# Minibinder variants against Rhodanobacteraceae bifunctional sulfate adenylyltransferase subunit 1/adenylylsulfate kinase

Target sequence: MHDHTREHAPRWILRPRQQRWLERLLDNELAPLHGFLGRADYDSVLAAMHLADGTPWPFPVTLDVDEAFAATLDAGARIALCSPHGEPLARLDLSDIYYPDHLREVRLLYGHMDRRHPAIVQLLRHTGAVYLGGRVHDWRGVAVPRRPLDDAVGMVSSSHDLWGGNGSLHAIEPVGACVSHLLH

Starting binder: MSEEERREERRRRVARFVRQELRRRYAALPPEEYEDDSEDTDARADAALIEIGVELLKLLKALQ

In silico complex, binder last:
């Protein structure tokens, strides 16, 4: 078989909730965060409400997977994050694999809410045992190159979206969005 | 108390306030968004949780 890079990359099929978080990351709505939290950031956010570097941050943004998938990963893996239909949406550059403490997560996030509350049930029953941390990048299917302009004058890849004032085109997540105006 | 200690204490108070607000807003979400397992209802509940997080991040930045 002829090798295509994406055919050799590990592939994770996103559940809808995971895809929604991914979309916010790719749209830069969670700046300065550009990926899913590694262990140090996760622990710090839960305990002290800031990222490990001190940046205030009130809630964890995490990607949960099952142990079987995690067992296939090597350090530094590049993982294709795919829609339920198998289409690649993003690349995760893996930097951390860890077992979260879900009971601690519930206690620190939800405090004394009723344990029957759907948010707590969702966490305890529908969250995979392993978290993956790392930076995400728009996969860019076939139609729109990632960062078509200037090689993207620091749009998504410049952490803090500093060029919002430059009027540069945002050509990242919005499929079919009017962001095709490369004149921004 | 030193100037640096005053700043750190303020940061902790702001963070505590934001975490309490997160809990309050999650607890106030309508039960129907959680109890119906249909994909459409789950999608609305997920969107609401994410919007709460985004709004609180904006609040945290404004209070710094």
């Amino acid at each position: 078989m002829h090798d295509h890079t994406r055919e050799h990359a590990p592939r994770w099929i996103l559940r809808p909730r995971q895809q929604r978080w991914l979309e916010r990351l790719l749209d830069n709505e969670l700046a300065p965060l550009h990926g899913f939290l590694g262990r140090a950031d996760y622990d710090s956010v839960l305990a002290a409400m800031h990222l490990a570097d001190g940046t205030p941050w009130p809630f964890p943004v995490t990607l949960d997977v099952d142990e079987a998938f995690a067992a296939t990963l090597d350090a530094g893996a590049r993982i294709a994050l795919c829609s339920p239909h198998g289409e690649p949406l993003a690349r995760l550059d893996l930097s951390d694999i860890y077992y979260p403490d879900h009971l601690r997560e519930v206690r620190l996030l939800y405090g004394h809410m009723d344990r029957r509350h759907p948010a707590i049930v969702q966490l305890l029953r529908h969250t995979g045992a392993v978290y993956l941390g790392g930076r995400v990048h728009d996969w860019r299917g076939v139609a729109v190159p990632r960062r078509p302009l200037d090689d993207a004058v620091g749009m998504v890849s410049s952490s803090h979206d500093l060029w919002g004032g430059n009027g540069s085109l945002h050509a990242i997540e919005p499929v079919g969005a009017c962001v095709s105006h490369l004149l921004h | 108390m030193s100037e640096e200690e005053r700043r750190e204490e303020r940061r902790r108070r702001v963070a505590r306030f934001v975490r309490q607000e997160l809990r309050r807003r999650y607890a106030a979400l309508p039960p129907e968004e959680y109890e119906d397992d249909s994909e459409d209802t789950d999608a609305r509940a997920d969107a609401a949780l994410i919007e709460i997080g985004v709004e609180l991040l904006k609040l945290l930045k404004a209070l710094q």

All structures and binding effects here are computed predictions, not measurements.

## Round 1: arginine in place of Asp42, aspartate in place of Ala43

On the binder's second helix, Asp42 has no stable contact and Ala43 grazes target Arg20. With both swaps, predicted binding strengthens, and this becomes the baseline. The binder repositions, with Arg42 hydrogen-bonding to target Gln122 and His126, and Asp43 against target Pro16. Either swap could be responsible.

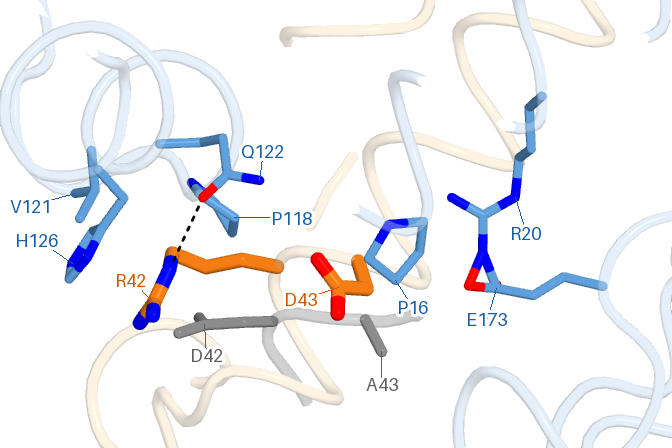
Arginine at 42 and aspartate at 43 (orange, old side chains gray) near target Pro16, Arg20, Gln122 and His126 (blue). Throughout, dashed lines are the polar contacts of just the one model drawn; the text follows the consensus of the predictions, so the two can differ.

## Round 2: histidine in place of Asp40

Binder Asp40, on the second helix, has no lasting partner. In silico, the variant's affinity is on par with the baseline, which stays. Histidine finds no partner either, probably explaining the indifference.

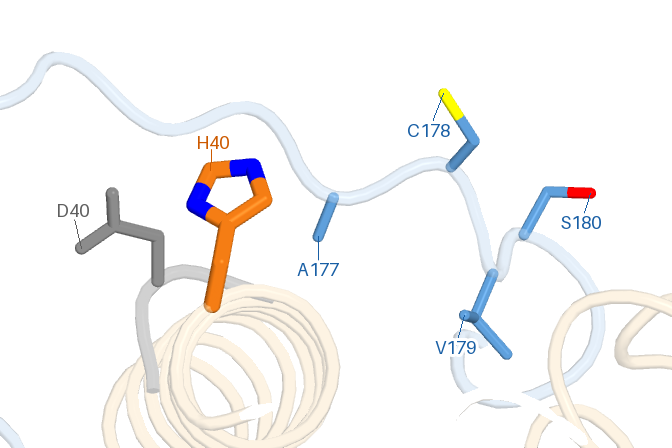
Histidine in place of Asp40, with target Ala177 through Ser180.

## Round 3: valine in place of Tyr26

Tyr26, on the binder's first helix, rests on target Tyr110 and makes a backbone hydrogen bond to target His117. The modelled interface after the swap is plausibly more stable, so valine is kept. Both contacts survive, and a shifted pose brings binder Leu60 onto target Trp57 and Pro58. A smaller side chain may let the helices settle better.

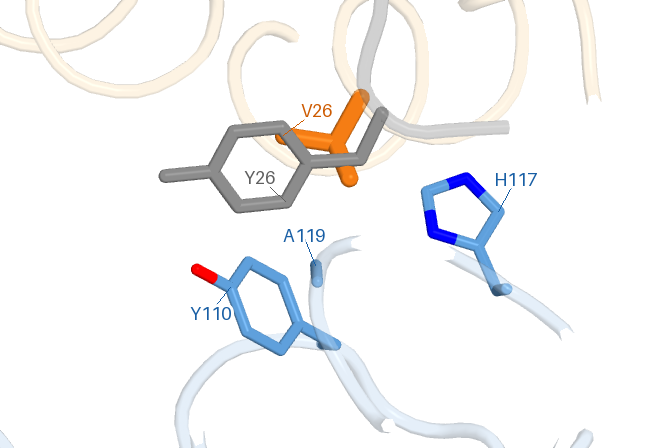
Valine in place of Tyr26, with target Tyr110, His117 and Ala119.

## Round 4: tyrosine in place of Arg11, leucine in place of Arg42

Binder Arg11, on the first helix, holds no steady contact, while Arg42 now leans on target His126. The swaps are predicted to be neutral for affinity, and the baseline stands. Tyr11 reaches target Met49 and Pro56, and Leu42 keeps the His126 contact. Added contacts evidently need not bring a net benefit.

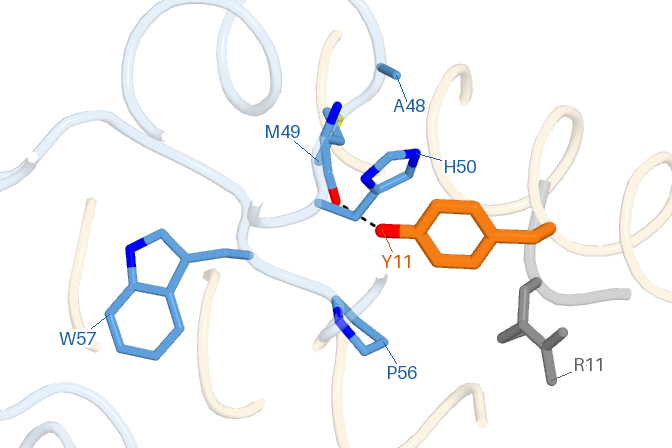
Tyrosine in place of Arg11, with target Met49 and Pro56.

## Round 5: glutamate in place of Lys61

Lys61, late in the binder's second helix, hydrogen-bonds to the backbone of target Ala31. This variant is predicted to bind far less tightly than the baseline and is dropped. Glu61 has no stable contact, and the binder moves. A likely reason is that glutamate cannot donate a hydrogen bond to a backbone carbonyl.

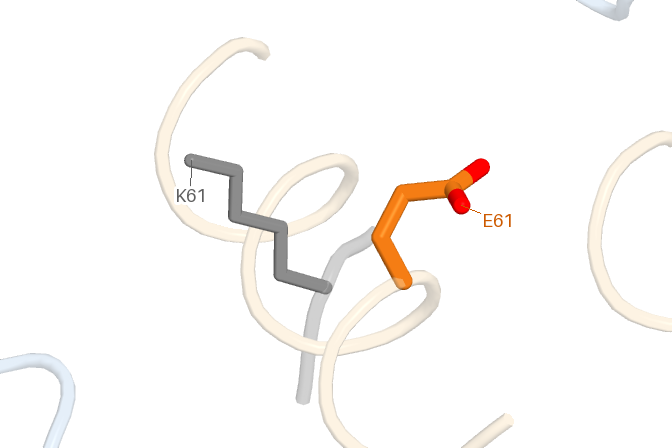
Glutamate in place of Lys61, with no target residue near enough to draw.

## Round 6: tryptophan in place of Ile50

Ile50, midway along the binder's second helix, nestles against target Arg17, Arg20 and Trp21. Carrying tryptophan, the binder is expected to be weaker, so isoleucine stays. Trp50 meets target Trp21, Arg24 and Leu30 in an altered pose, and binder Glu51 loses its salt bridge to Arg24. The ring seems too bulky for the original fit.

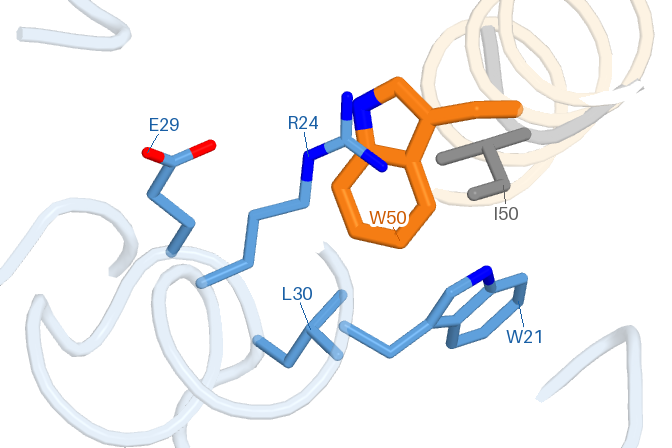
Tryptophan in place of Ile50, with target Trp21, Arg24 and Leu30.

## Round 7: tryptophan in place of Arg19

Arg19, on the binder's first helix, hydrogen-bonds to the target backbone at Val45, Leu46 and Leu108. When the swap is applied, modelled binding weakens greatly, and the baseline holds. In a changed pose, Trp19 lies against target Met49 and Leu108 without those bonds. A rigid indole probably cannot bridge carbonyls as arginine does.

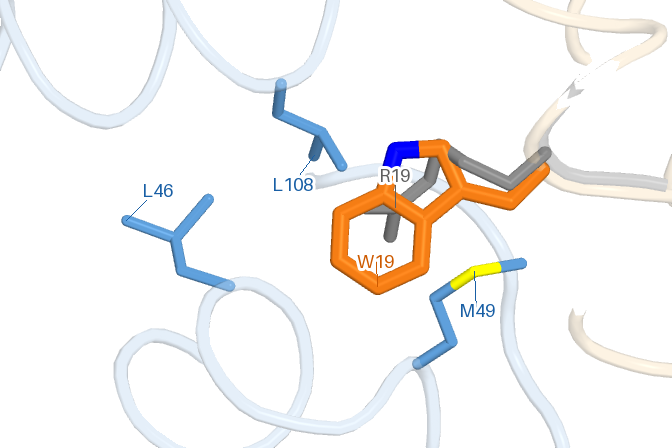
Tryptophan in place of Arg19, with target Leu46, Met49 and Leu108.

## Round 8: leucine in place of Val26

Binder Val26 contacts target Tyr110 and His117. Computed affinity declines relative to the baseline, so valine remains. Leu26 touches target Leu109 and Tyr110 but loses the His117 bond, while binder Arg19 and Arg23 lose bonds to the target backbone. Like tyrosine, leucine may take up too much room here.

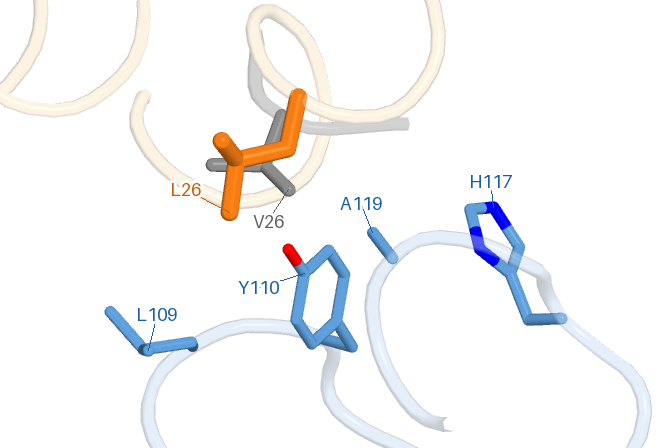
Leucine in place of Val26, with target Leu109, Tyr110 and His117.

## Round 9: glutamine in place of Glu51, leucine in place of Gln64

Glu51, on the binder's second helix, forms a salt bridge with target Arg24, and the terminal Gln64 touches target Pro56. The predicted interface is about as stable as before, and neither swap is kept. Gln51 hydrogen-bonds to Arg24 and Leu64 still meets Pro56, suggesting that both are adequate stand-ins.

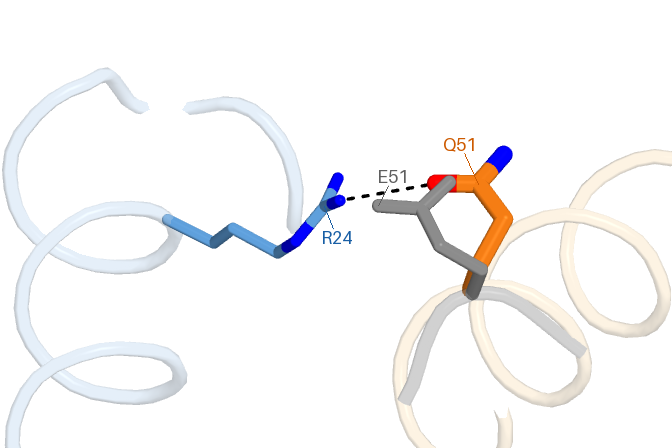
Glutamine in place of Glu51, with target Arg24.

## Round 10: glutamate in place of Arg42, valine in place of Ile50

Binder Arg42 touches target His126, and Ile50 meets target Arg17, Arg20 and Trp21. Together the swaps reduce predicted affinity and are set aside. The pose changes, Glu42 hydrogen-bonds to His126, and Val50 no longer reaches Arg17. Thinner packing may be the cause, but the charge reversal could also matter.

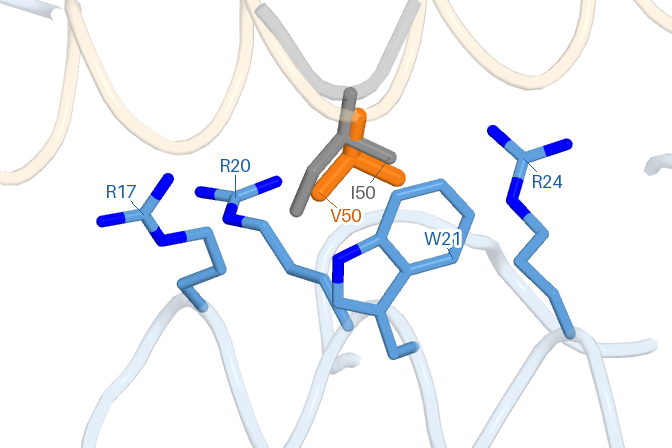
Valine in place of Ile50, with target Arg17, Arg20 and Trp21.

## Round 11: glycine in place of Asp43, alanine in place of Gly53

On the binder's second helix, Asp43 now forms a salt bridge with target Arg20, and Gly53 skims target Phe59. This variant is computed to bind less tightly, leaving the baseline unchanged. Ala53 sits against target Trp21 and Phe59, but Gly43 loses contact. The missing bridge, a floppier helix or crowding at 53 could each contribute.

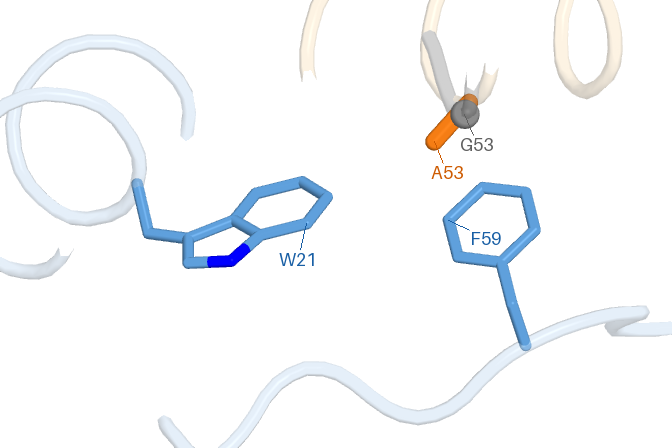
Alanine in place of Gly53, with target Trp21 and Phe59.

## Round 12: methionine in place of Leu60

Leu60, near the end of the binder's second helix, covers target Pro56, Trp57 and Pro58. Carrying methionine, the binder is expected to be stronger, and it becomes the baseline. Met60 keeps those partners and adds target Met49, probably through its longer, more flexible chain.

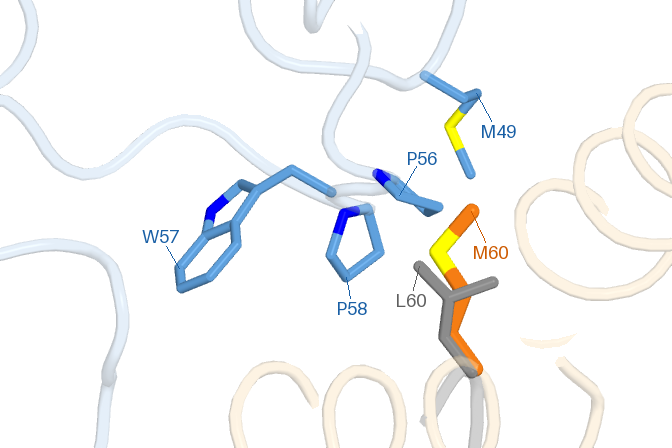
Methionine in place of Leu60, with target Met49, Pro56, Trp57 and Pro58.

## Round 13: alanine in place of Val18

Val18, on the binder's first helix, rests against target Met49. With alanine there, predicted binding weakens, so valine is retained. Ala18 only brushes target Met49 and Pro58, and binder Met60 loses Met49. Valine's bulk appears to support this hydrophobic cluster.

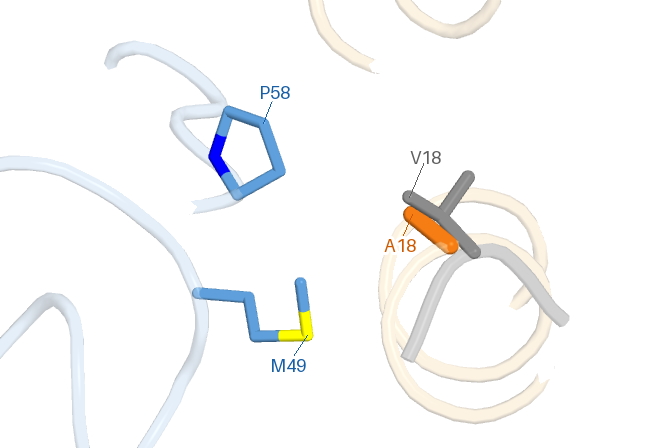
Alanine in place of Val18, with target Met49 and Pro58.

## Round 14: tryptophan in place of Arg19, alongside Met60

Binder Arg19 still bonds to the target backbone at Val45, Leu46 and Leu108. The modelled interface after the swap is far less stable, and arginine stays. Trp19 keeps the Leu108 bond but not the others, and binder Arg23 loses its hold on target Leu109 and Tyr110. Again, arginine's bridging seems to be what is missing.

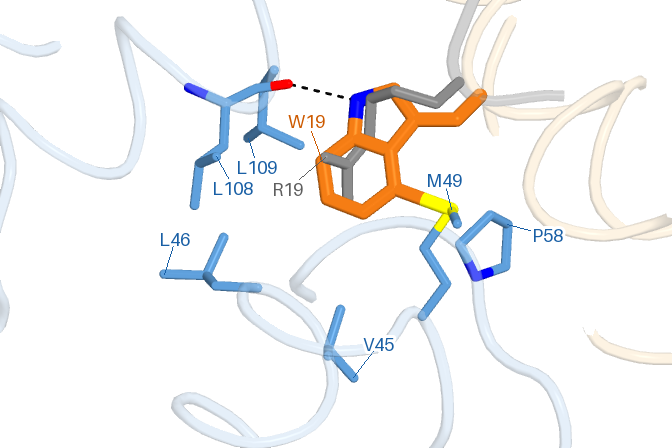
Tryptophan in place of Arg19, with target Val45, Leu46, Met49 and Leu108.

## Round 15: valine in place of Pro31, leucine in place of Ala45

Pro31, in the binder's connecting loop, has no regular partner, and Ala45, on its second helix, just reaches target Pro118. The swaps enhance predicted affinity, and both are kept. Val31 meets target His117 and Pro118, while Leu45 meets target Pro118 and Gln122. Burying that proline may explain the gain, though neither swap is tested alone.

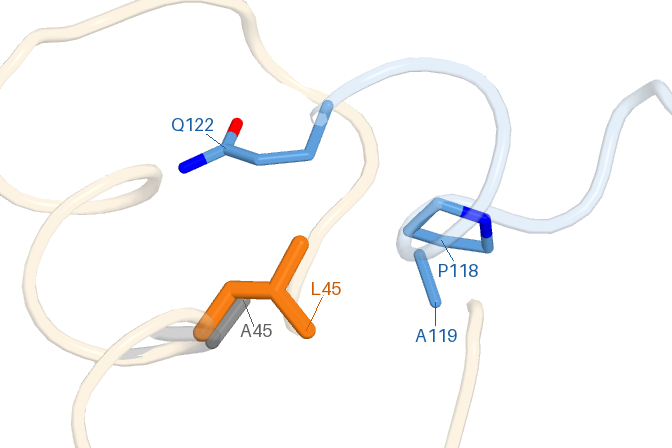
Leucine in place of Ala45, with target Pro118, Ala119 and Gln122.

## The resulting design

The best design comes from round 15 and carries Val26, Val31, Arg42, Asp43, Leu45 and Met60. Its predicted binding is far better than the starting binder's, and its interface is modelled with confidence.

Final sequence: MSEEERREERRRRVARFVRQELRRRVAALPVEEYEDDSEDTRDRLDAALIEIGVELLKLMKALQ

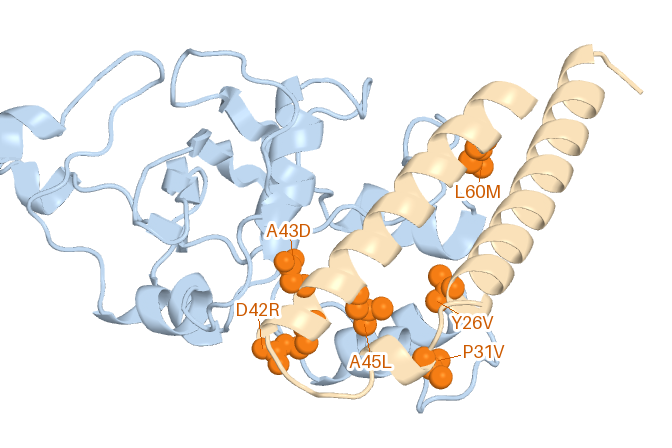
The final complex, with the target pale blue, the binder pale orange and changed side chains as orange spheres.

## What the target wants

The predictions favor long, basic hydrogen-bond donors facing the target's backbone, namely binder Arg19 and Lys61. Tryptophan at 19 and glutamate at 61 are the costliest swaps.

They also favor closely sized hydrophobic side chains on the binder: Val18 and Met60 around target Met49, Val26 against target Tyr110, and Ile50 beside target Trp21. Shrinking 18 or enlarging 26 or 50 is best avoided.

On the less direct evidence of paired swaps, they favor binder Val31 and Leu45 around target Pro118, Asp43 opposite target Arg20, and a non-acidic residue at 42. Binder positions 11, 40, 51 and 64 appear tolerant of the swaps tried.